The target is the acetolactate synthase small subunit from Agathobaculum.

Target sequence: MVLEQIMKQLAKLEEVMHVVHLEEDSSCCSELVFVKLHTPDGGVRSDIRQLCDLYGARVVDTQESEIIIELSEVPSRIDAFLDVISNFKILEMSRSGVTAIEK

Starting antibody Fv, with heavy (H:) and light (L:) chains each numbered sequentially: VH: EVQLQESGPSLVKPSQTLSLTCSVTGDSIRYYSISWIRKFPGNKLEYMGYINSQDYIRYHPSLKSRISITRDTSKNQYYLQLNSVTTEDTATYYCASPNGEVWGAGTTVTVSS VL: DIVLTQSPATLSVTPGDSVSLSCRASQSVGTLLHWYQQKSHESPRLLIKYASTLLSGIPSRFSGSGSGTDFTLSINSVETEDFGMYFCQQLLQFPFTFGGGTKLEIK

All structures and binding outcomes here come from computation rather than measurement.

The first mutant, H:S53I + H:P98L, is predicted to bind much more weakly than the starting design. In CDR-H2, H:S53 hydrogen bonds to the backbone of target I90, while H:P98 in CDR-H3 rests against target N87. The mutant cannot be placed reliably, so its contacts are unknown. Losing the serine hydroxyl or crowding either site could be responsible.

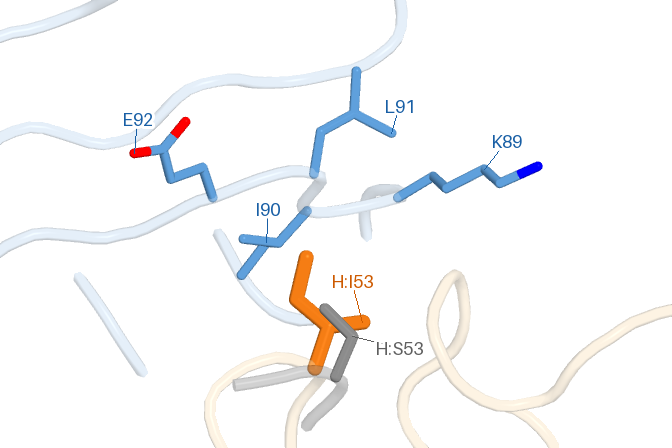
H:S53I laid onto the earlier pose near K89, I90, L91 and E92, with the old side chain gray, the new one orange and target residues blue. Dashes in these pictures mark polar contacts in a single prediction; the text counts only contacts that most of the models share.

With H:Y50F + H:Y56I, both in CDR-H2, predicted binding is improved. H:F50 gives up the tyrosine's hydrogen bond to D83 but still packs against D83 and S86, suggesting that the ring matters more than its hydroxyl. H:I56 keeps only M93, losing L82 and a hydrogen bond to D79. These losses do not explain the gain, but the mutant becomes the running best.

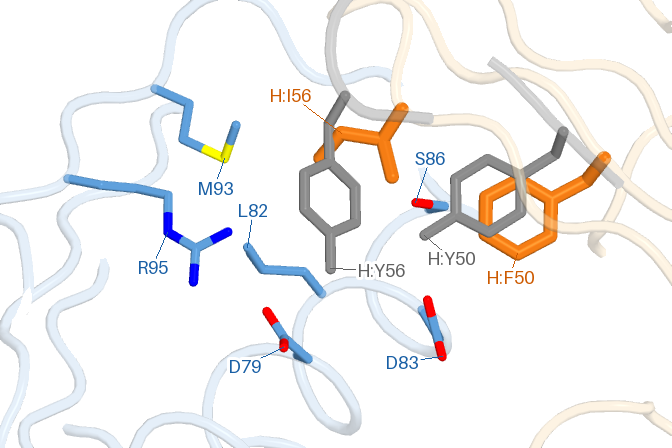
H:Y50F + H:Y56I beside target D79, L82, D83, S86 and M93.

H:D27H + L:L92I is predicted to bind more weakly than the running best. The CDR-H1 aspartate forms a salt bridge with K89, whereas histidine finds no lasting partner. In CDR-L3, the hydrogen bond from position 92 to target Y55 uses the binder's backbone and survives. The lost charge pair is the visible difference, though the branched isoleucine may also contribute.

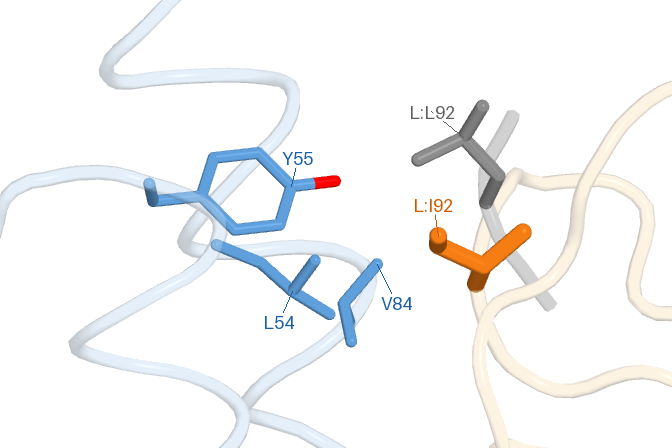
L:L92I beside target L54, Y55 and V84.

For H:S33R + H:N99I + L:Y50T + L:F96Y, predicted binding is sharply reduced. Beforehand, H:S33 hydrogen bonds to the S86 backbone, H:N99 grazes N87, L:Y50 lies against D47, and L:F96 against D83 and V84. No dependable pose emerges afterwards. A long, charged arginine may fit poorly in the serine's place, but the four effects cannot be separated.

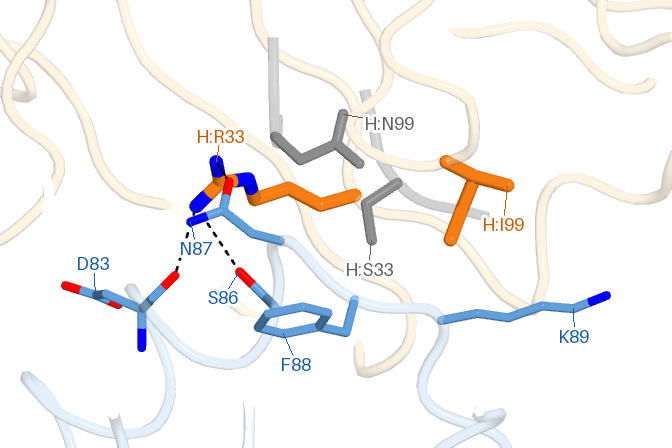
H:S33R + H:N99I near target D83, S86, N87, F88 and K89.

The mutant H:Q54E + H:I56Y + H:R58K + H:P98G is predicted to bind more tightly. The restored H:Y56 packs on L82 and D83 and hydrogen bonds to both D83 and the D79 backbone. H:E54 trades I90 for E92 while keeping M93, and H:K58 preserves the salt bridge to D83.

H:G98 only brushes N87, but its neighbor H:N99 gains a backbone-to-backbone hydrogen bond there, perhaps because glycine lets the loop settle. H:N52 also gains packing on S86, and L:Y50 on F88. No one substitution can take the credit, and all four carry forward.

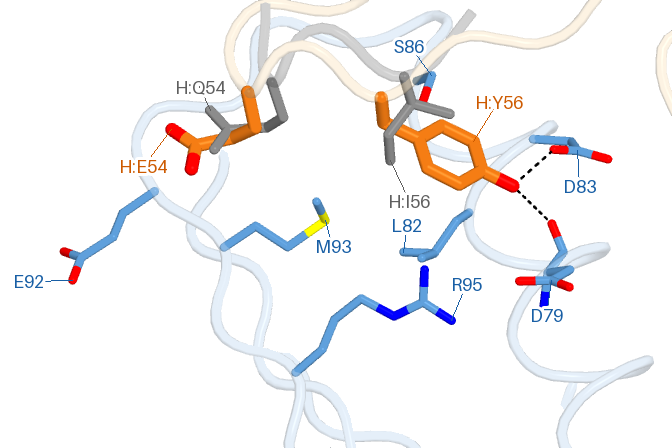
H:I56Y + H:Q54E among target D79, L82, D83, E92 and M93.

Predicted binding is greatly reduced by H:E54N + H:K58R + H:G98N + L:L32D. In CDR-L1, L:L32 covers target L51 and L54, and aspartate, a poor match for two leucines, loses both. H:N54 keeps only M93, H:R58 retains the salt bridge, and H:N98 adds a hydrogen bond to the S86 backbone. Packing also disappears between H:Y32 and K89, H:N52 and S86, and H:Y56 and D83. These losses plausibly outweigh the new bond.

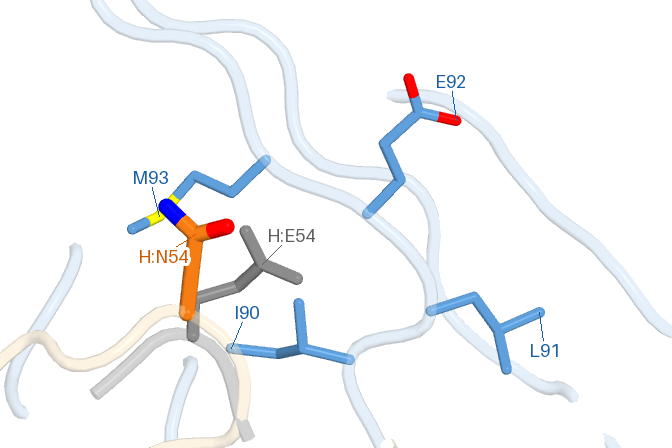
H:E54N beside target I90, L91, E92 and M93.

H:N99S + L:L92F leaves predicted binding essentially unchanged. Serine keeps the bond to N87, as one might expect of a contact between backbones. L:F92 packs on L54 in place of the earlier hydrogen bond to Y55, possibly an even trade. Neither substitution is kept.

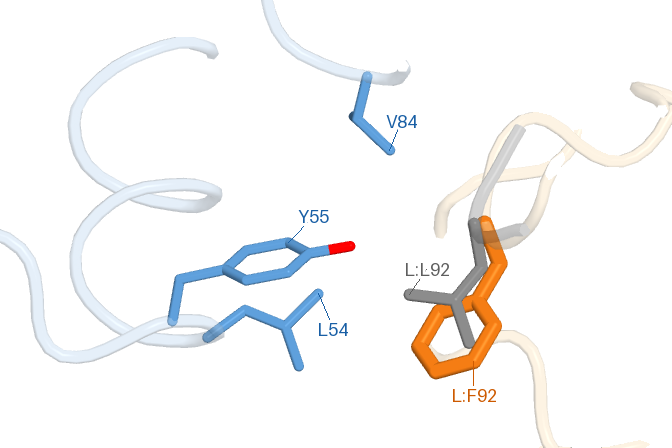
L:L92F near target L54, Y55 and V84.

With H:N99L + L:L91H, the antibody is predicted to bind more tightly. H:L99 packs against N87 instead of bonding to its backbone, and L:H91 sits against V84, which the leucine only grazed along with N87. Elsewhere, H:Y32 gains a hydrogen bond to K89, L:L32 reaches V84, and L:Y50 moves from F88 to L51, while L:F94 loosens from D83 and L:F96 from V84. Better seating on the target's nonpolar helical residues may explain the gain. This is now the running best.

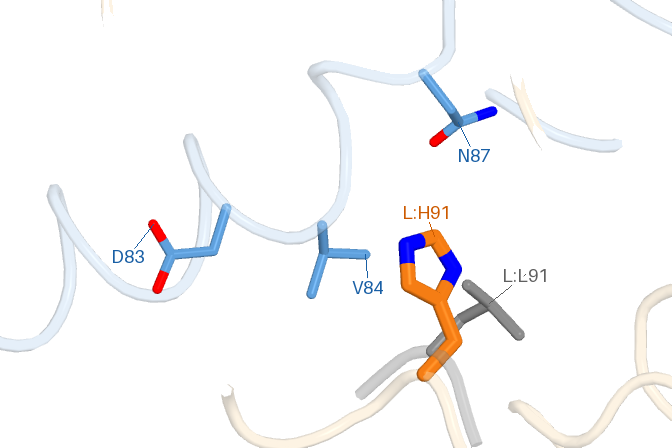
L:L91H beside target D83, V84 and N87.

H:S53Q + L:L92I is predicted to bind far more weakly. The longer glutamine packs on I90 and moves its hydrogen bond from that backbone to the backbone of F88. Position L:92 remains marginal. H:Y32 loses its bond to K89 and H:E54 leaves E92, while new contacts from H:D27 and H:Y31 to K89 and from L:H91 to N87 apparently fail to compensate. Together with H:S53I, this suggests that the site suits a short hydroxyl side chain, although neither replacement is tested alone.

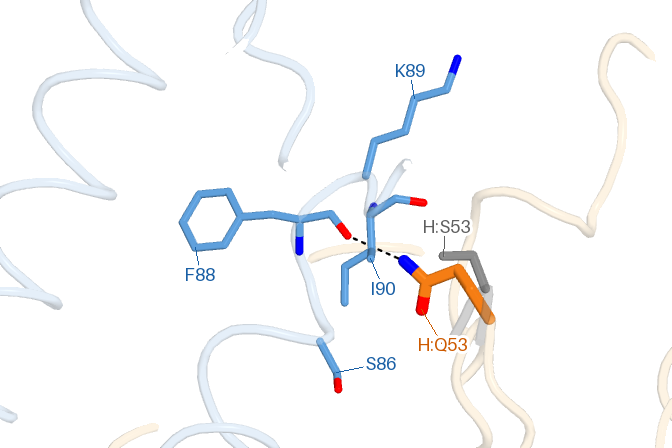
H:S53Q beside target S86, F88, K89 and I90.

Predicted binding is reduced for L:K49M + L:F96M. L:K49 is a framework residue, yet it forms a salt bridge with D47 that neutral methionine cannot replace. L:M96 packs on V84 instead of D83. L:H91 gains a hydrogen bond to N87 and L:F94 returns to D83, but L:L32 loses L54 and V84, and the H:Y32 bond to K89 breaks. Both the missing charge and the missing ring could matter.

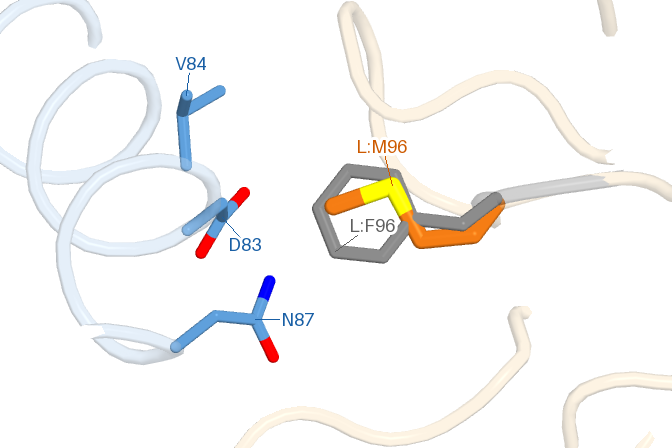
L:F96M near target D83, V84 and N87, with the old binder laid onto the new pose.

The combination H:E54P + H:Y56H + L:Y50Q + L:F96S is predicted to bind much more weakly, and the pose shifts. H:P54 leaves E92 and M93 for I90. H:H56 meets M93 and R95, abandoning D79, L82 and D83. L:Q50 exchanges D47 and L51 for L54, and L:S96 loses steady contact. Despite new contacts, including a hydrogen bond from H:Y47 to D83, CDR-H1 loses its bonds to K89 and S86 and its packing on L91. Replacing three large aromatics together probably removes too much of the surface that seats the antibody.

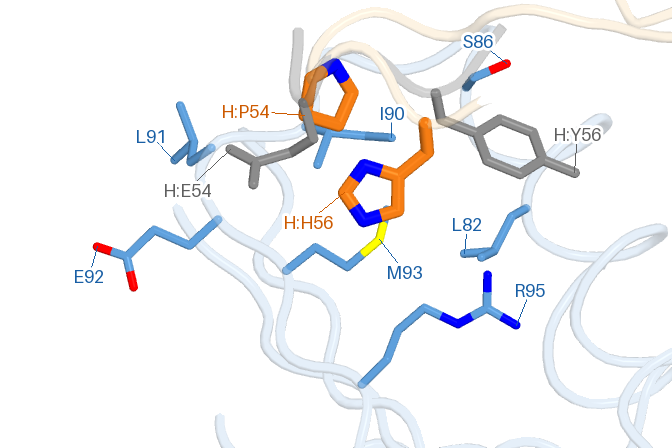
H:Y56H + H:E54P near target L82, I90, E92, M93 and R95.

For H:Y32N + H:S33Q, predicted binding is about the same. H:N32 scarcely reaches K89, losing the tyrosine's packing and hydrogen bond, but H:D27 picks up a salt bridge to that lysine. H:Q33 replaces the bond to the S86 backbone with packing on S86 and N87. CDR-H1 seems to have more than one way to hold this stretch, and the running best stands.

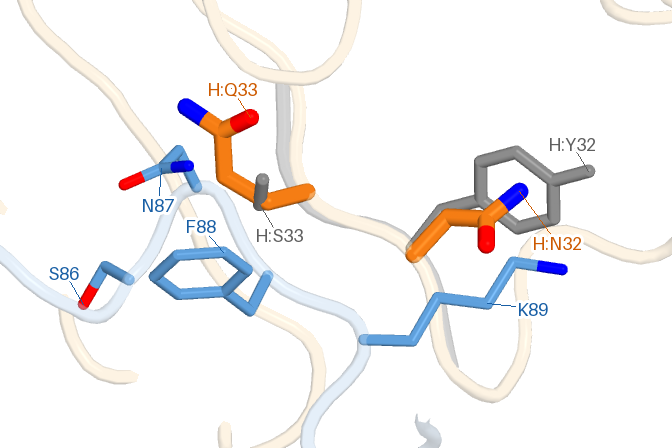
H:Y32N + H:S33Q beside target S86, N87, F88 and K89.

H:F50L + L:F94G is predicted to bind more weakly. H:L50 only skims D83 and S86, where the phenylalanine packed, and L:G94 loses an already faint contact with D83. L:Y50 and L:H91 gain contacts with N87, but H:Y32 loses its K89 bond and L:L32 leaves V84. Since tyrosine and phenylalanine both pack at H:50, an aromatic ring probably fills that space better than leucine.

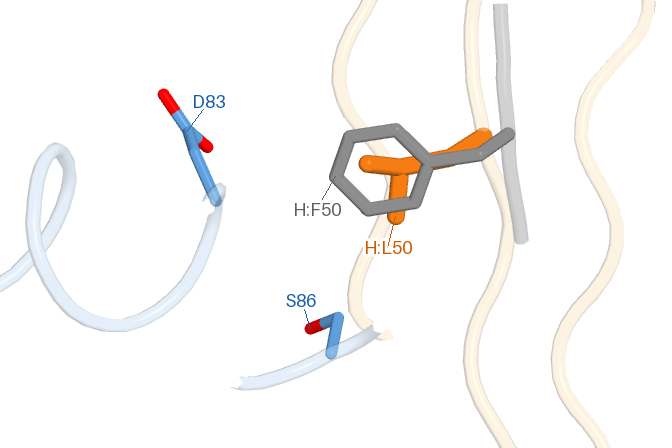
H:F50L beside target D83 and S86.

With H:Y31Q + L:L32F + L:L92I + L:F96Y, predicted binding is markedly reduced. H:Q31 moves from target L91 to K89. L:F32 keeps L51, L54 and V84, L:I92 stays peripheral, and L:Y96 swaps packing on D83 for a hydrogen bond to its backbone. L:H91 engages N87, while L:Y50 loses L51 and H:Y32 its K89 bond. Lost nonpolar packing may contribute, but the contacts do not fully explain so large a drop.

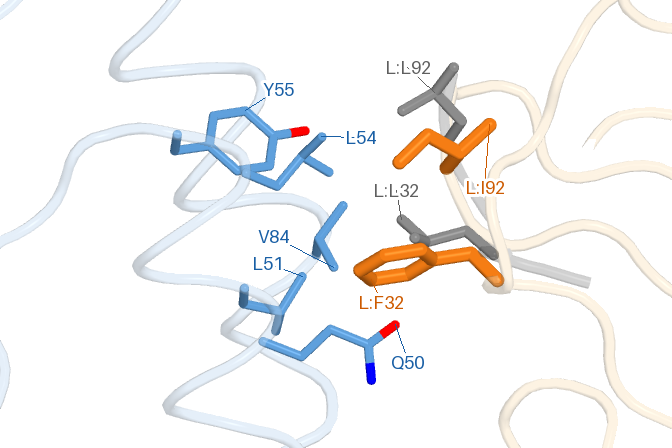
L:L32F + L:L92I near target Q50, L51, L54, Y55 and V84.

The mutant L:Y50F + L:F94Y is predicted to bind far more weakly. L:F50 still packs on D47 but no longer on L51, and L:Y94 grazes D83 just as the phenylalanine did. One hydroxyl is removed and another added, and the small change in contacts does not account for the size of the effect.

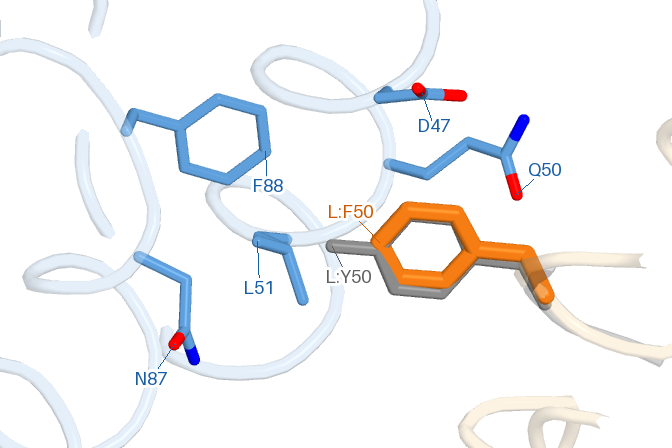
L:Y50F near target D47, Q50, L51, N87 and F88.

The best design overall carries H:Y50F + H:Q54E + H:R58K + H:P98G + H:N99L + L:L91H, with H:56 back at its original tyrosine. It has a confidently modelled interface and is predicted to bind much more tightly than the start.

Final sequence: VH: EVQLQESGPSLVKPSQTLSLTCSVTGDSIRYYSISWIRKFPGNKLEYMGFINSEDYIKYHPSLKSRISITRDTSKNQYYLQLNSVTTEDTATYYCASGLGEVWGAGTTVTVSS VL: DIVLTQSPATLSVTPGDSVSLSCRASQSVGTLLHWYQQKSHESPRLLIKYASTLLSGIPSRFSGSGSGTDFTLSINSVETEDFGMYFCQQHLQFPFTFGGGTKLEIK

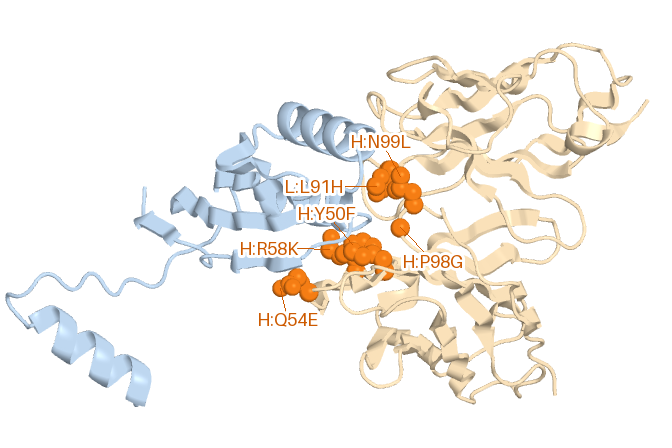
The final complex, with the target pale blue, the binder pale orange and side chains that differ from the start as orange spheres.

Because substitutions always come in groups, the preferences at single positions are inferences. Around target D83, the predictions favor aromatics at H:50, H:56 and L:96, with a positive charge at H:58. Phenylalanine suffices at H:50, while tyrosine at H:56 adds hydrogen bonds, though isoleucine there also appears in an improved mutant. Along S86 to M93, they favor short polar side chains at H:52 and H:53, tyrosine at H:31 against L91, glutamate at H:54, and glycine followed by leucine at H:98 and H:99 beside N87. H:32 and H:33 allow some variation.

On the light chain, the predictions favor leucine at L:32 over L51, L54 and V84, histidine at L:91 against V84, and lysine at L:49 with tyrosine at L:50 facing D47. They disfavor mutants that enlarge H:53, put leucine or asparagine at H:98, place a charge against the target's leucine patch, remove the D47 salt bridge, or replace L:Y50 or L:F96. Isoleucine at L:92 also appears only in mutants with reduced predicted binding, and new hydrogen bonds repeatedly fail to make up for lost packing.